# Side-chain replacements in an antibody Fv against a bacterial acyl-CoA thioesterase

The target was a bacterial acyl-CoA thioesterase: MSSAPFEMTVSVLSDDIDEQNHVNNTVYLRWVQEVATAHWQAVASPEAQNNIGWVVLRHEIDYKTPAAVGDQILLRTWVGKATRLTFERFTEIRRHRDGQLLSKARTLWCPINAQTSRPTRVSVEVRAQFST

The starting Fv, numbered sequentially along each chain, was: VH: DVQLQESGPSLVKPSQTLSLTCSVTGDSDDRYGASWIRKFPGNRLEYMGYVLGLTHTLYNPSLKSRISITRDTSKNQYYLDLNSVTTEDTATYYCANVDFDYWGQGTLVTVSA VL: DIVLTQSPATLSVTPGNSVSLSCRASQSVSKYLHWYQQKSHESPRLLIKFASTLASGIPSRFSGSGSGTDFTLSINSVETEDFGMYFCQQLNSKHITFGGGTKLEIK

All structures and binding effects described here were predicted by computation, and none was measured.

## 1. Heavy D30Q and V98G

Heavy D30Q with V98G lowered predicted affinity sharply. The neutral glutamine lost the aspartate's salt bridge to target R84, while glycine gave up the valine's contact with target L85 and its backbone hydrogen bond to target R118. Either replacement could have been responsible.

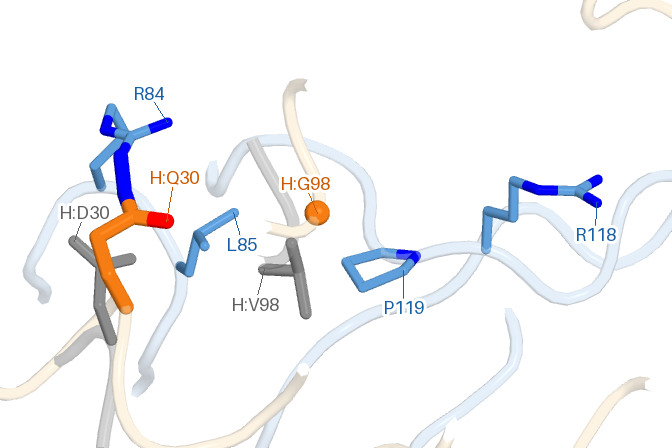
Heavy D30Q and V98G near target R84, L85 and R118, with old side chains gray, new ones orange and target residues blue. Throughout, dashed lines are the polar contacts of just the one model drawn; the discussion ignores those that don't recur across predictions.

## 2. Heavy D30Q and light K94L

Pairing heavy D30Q with light K94L was predicted to be harmful. Heavy position 30 again lost its salt bridge to target R84, although heavy D101 formed one instead. Light K94 had lain against target Q115 and T116, whereas leucine reached only T116.

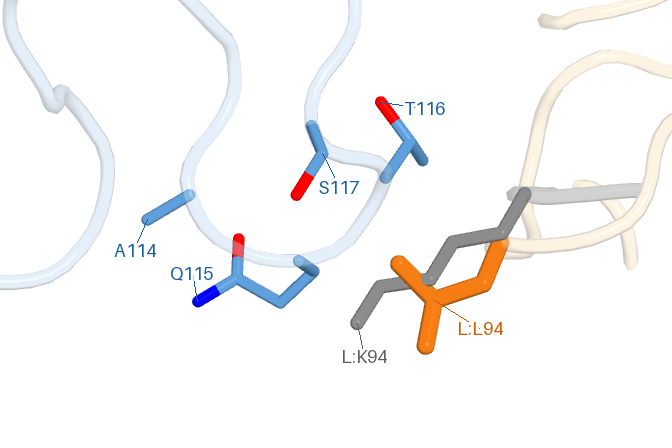
Light K94L beside target Q115 and T116.

## 3. Heavy D29E and light Y32E

With heavy D29E and light Y32E, predicted affinity increased. The longer heavy E29 kept hydrogen bonds to target T83 and the L85 backbone, lost that to the R84 backbone, and reached T86. Light E32 formed a salt bridge with target R121, where tyrosine had made no lasting contact. Added reach, charge pairing or both may have helped, and both replacements entered the parent sequence.

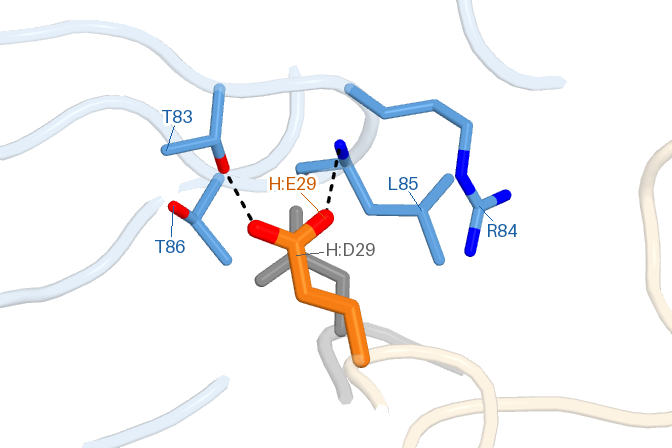
Heavy D29E beside target T83, R84, L85 and T86.

## 4. Heavy D30I and Y32I

The heavy D30I and Y32I variant was inferior to the new parent sequence by the score. Nonpolar heavy I30 could not pair with target R84, although heavy D101 again did so. Heavy I32 stayed against target L57 but exchanged target T86 for L85.

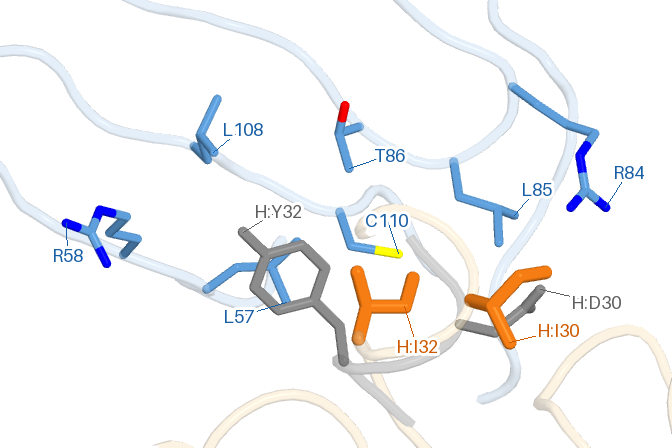
Heavy D30I and Y32I with target L57, R84, L85 and T86.

## 5. Heavy V98E and light I96L

Heavy V98E with light I96L decreased predicted affinity. Both positions kept their partners, target L85 and R118 respectively, but heavy E29 lost its hold on target T83 and L85. Placing a carboxylate against a hydrophobic leucine may have been costly.

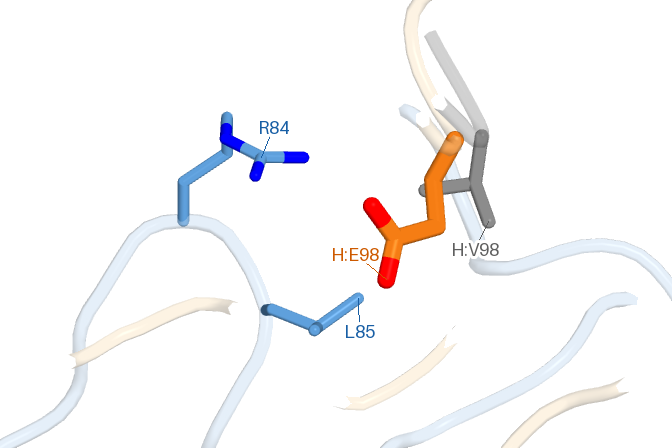
Heavy V98E near target R84 and L85.

## 6. Heavy Y50I and V98L

After heavy Y50I and V98L, predicted affinity was lower. Isoleucine still touched target P119 but lost the tyrosine's hydrogen bond to the target S117 backbone and its contact with R118. Heavy L98 added a contact with target P119, which apparently did not compensate.

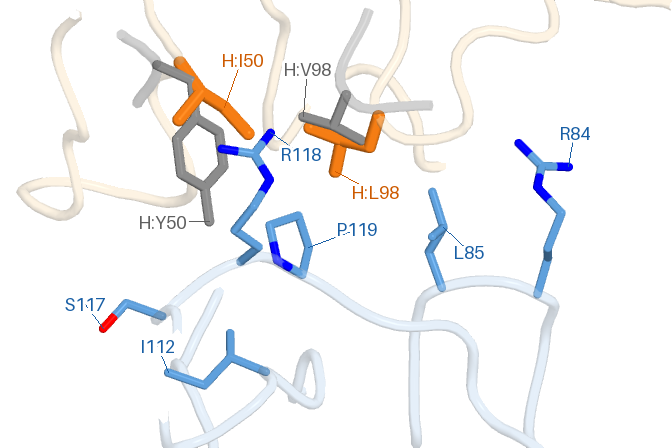
Heavy Y50I and V98L among target L85, S117, R118 and P119.

## 7. Heavy E29K and light N92D

Heavy E29K with light N92D was predicted to be very harmful. Lysine lost all the glutamate's contacts with target T83, L85 and T86, while light position 92 remained peripheral. Charge reversal near the positive target R84 seemed the likelier cause.

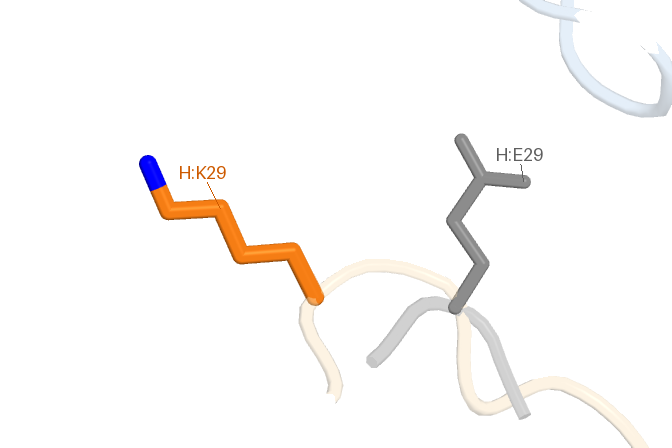
Heavy E29K, with the old binder laid onto the new pose and no target residue close enough to draw.

## 8. Heavy Y32W and L52F

Heavy Y32W and L52F left predicted affinity essentially unchanged, and the parent sequence was kept. Tryptophan added target L85 to its contacts, and phenylalanine gained target L85, I112 and P119 while leaving V55. Losses elsewhere, including the salt bridge from heavy D30 to target R84, may have offset this broader hydrophobic coverage.

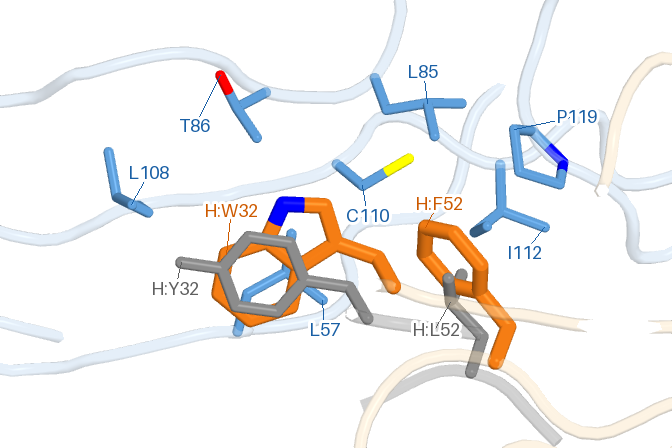
Heavy Y32W and L52F with target L57, L85, C110, I112 and P119.

## 9. Light L91D and K94Y

Light L91D with K94Y was inferior by the score. Aspartate gained a salt bridge to target R121, but both positions lost their backbone hydrogen bonds to target R118, and tyrosine only grazed target T116. The new charge pair seemingly did not repay those losses.

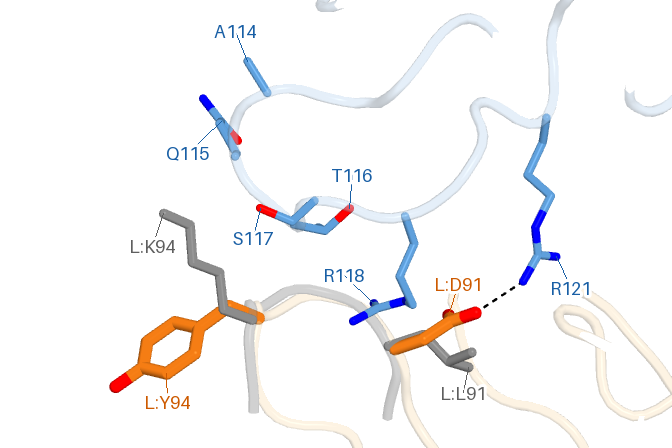
Light L91D and K94Y near target T116, R118 and R121.

## 10. Light L91I and I96P

With light L91I and I96P, predicted affinity decreased. Proline stayed against target R118, but light positions 91 and 93 lost their backbone hydrogen bonds to it, and the arginine's heavy-chain contacts shifted. A β-branched residue or a rigid proline could have reshaped CDR-L3.

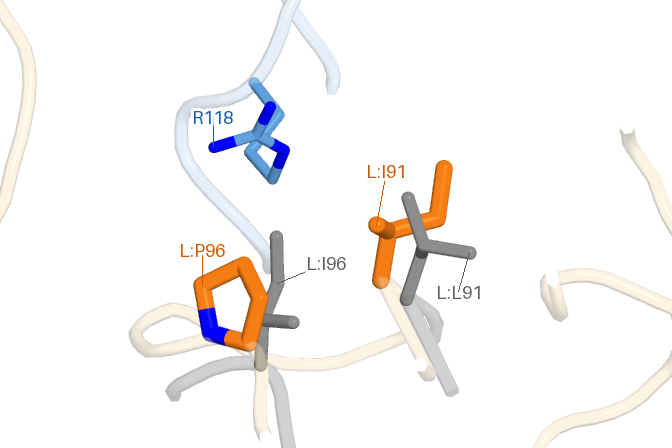
Light L91I and I96P around target R118.

## 11. Heavy G33A and L58V

Heavy G33A with L58V was predicted to be helpful, and both joined the parent sequence. The contacts did not explain the gain: heavy position 33 made no persistent target contact before or after, and valine merely brushed target S117 where leucine had rested against it. Alanine may have stiffened CDR-H1.

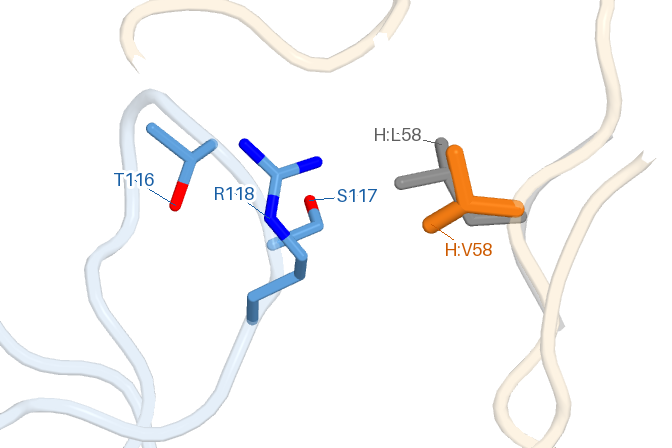
Heavy L58V near target T116, S117 and R118.

## 12. Light L91G and S93G

Light L91G and S93G gave lower predicted affinity than the updated parent sequence. Both glycines preserved the backbone hydrogen bonds to target R118, but light K94 no longer lay against target T116 and S117. Greater loop flexibility was a plausible cause.

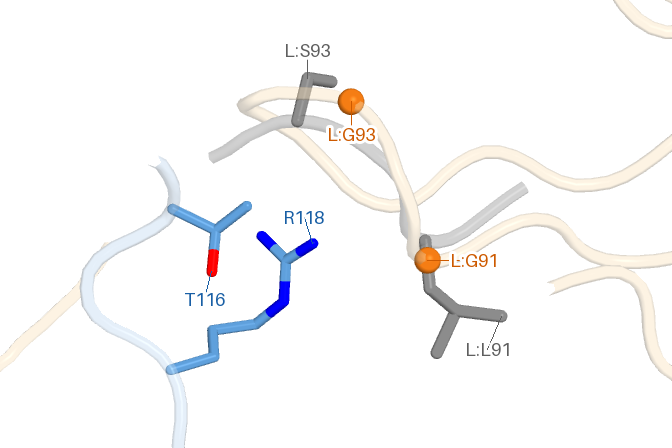
Light L91G and S93G beside target T116 and R118.

## 13. Light S30G and S93G

Combining light S30G with S93G was predicted to be harmful. Light position 30 had no stable contact in either form. Light G93 still bonded to target R118 through its backbone, but light K94 lost target S117, again suggesting a loosened loop.

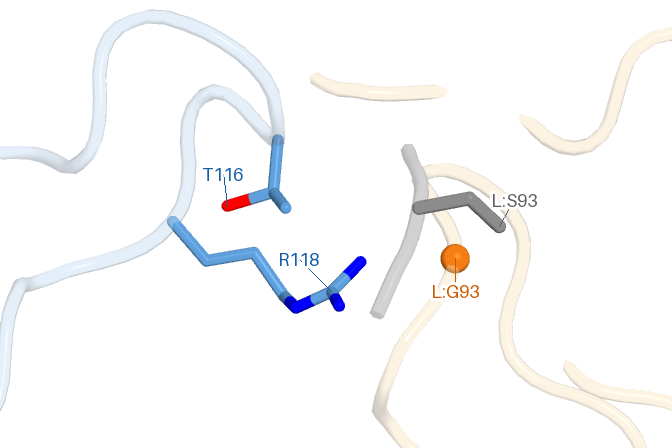
Light S93G beside target T116 and R118.

## 14. Heavy Y50D and light S93A

The variant carrying heavy Y50D and light S93A was far inferior by the score. Aspartate formed a salt bridge with target R118 but surrendered the tyrosine's backbone bond to target S117 and its packing against R118 and P119. Light A93 lost its hydrogen bond to target R118, and heavy E29 lost its own to target T83 and L85. As in trial 9, a new salt bridge accompanied wider losses.

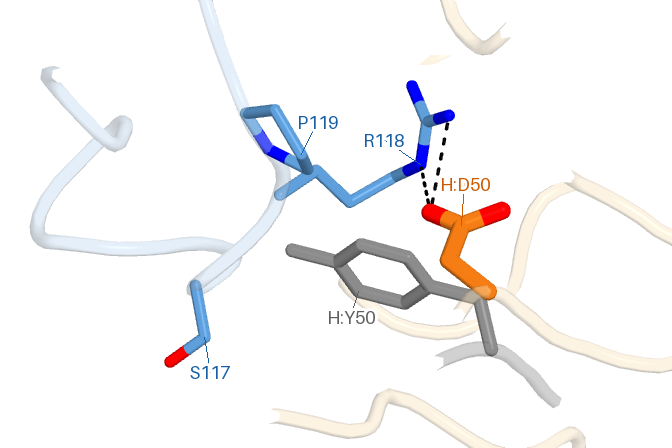
Heavy Y50D with target S117, R118 and P119.

## 15. Light N92A and S93T

Light N92A with S93T was predicted to be harmless but brought no gain, so the parent sequence stood. Light position 92 remained marginal, and threonine kept the backbone hydrogen bond to target R118, consistent with a conservative replacement.

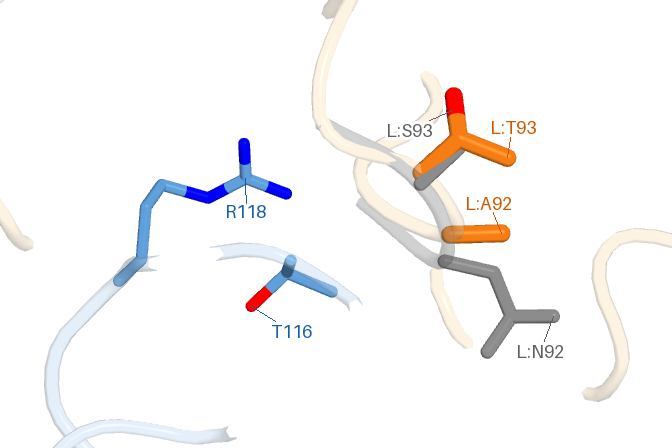
Light N92A and S93T near target T116 and R118.

## The final design and what the predictions favored

The best design came from trial 11 and carried heavy D29E, G33A and L58V with light Y32E: VH: DVQLQESGPSLVKPSQTLSLTCSVTGDSEDRYAASWIRKFPGNRLEYMGYVLGLTHTVYNPSLKSRISITRDTSKNQYYLDLNSVTTEDTATYYCANVDFDYWGQGTLVTVSA VL: DIVLTQSPATLSVTPGNSVSLSCRASQSVSKELHWYQQKSHESPRLLIKFASTLASGIPSRFSGSGSGTDFTLSINSVETEDFGMYFCQQLNSKHITFGGGTKLEIK

Its predicted affinity was far higher than that of the starting Fv, and its interface was modelled with confidence. The salt bridge from light E32 to target R121 was not among its final contacts, leaving that pairing's role uncertain.

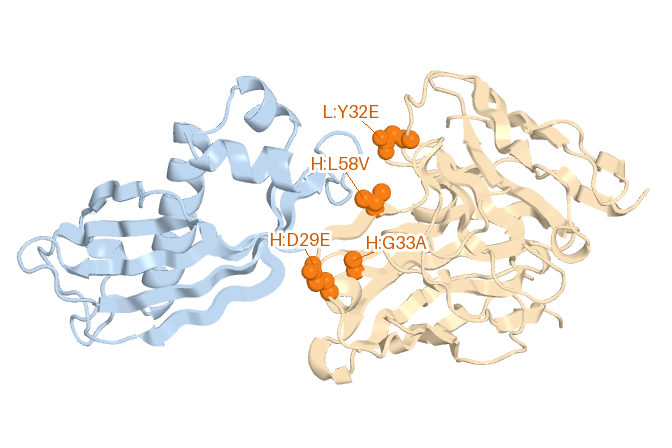
The final complex, with the target pale blue, the binder pale orange and side chains differing from the start as orange spheres.

Because replacements came in pairs, preferences at single positions remained inferences. At the target loop from T83 to T86, the predictions favored acidic residues: heavy E29 for hydrogen bonding, and heavy D30 and D99 for pairing with target R84. A compact, nonpolar heavy V98 suited target L85. The hydrophobic target strands bearing V55, L57 and C110 were covered by heavy Y32, L52 and H56, with larger aromatics tolerated together at heavy positions 32 and 52.

Around target S117 to P119, the predictions favored the ring and hydroxyl of heavy Y50, along with a CDR-L3 that offered target R118 the backbones of light L91, S93 (or T93) and K94 and the side chain of light I96. Light F50 rested against target R121. Disfavored designs placed a positive charge at heavy position 29, removed the acid at heavy 30, replaced heavy V98, introduced glycine or proline into CDR-L3, or gained a salt bridge at the expense of existing hydrogen bonds and packing.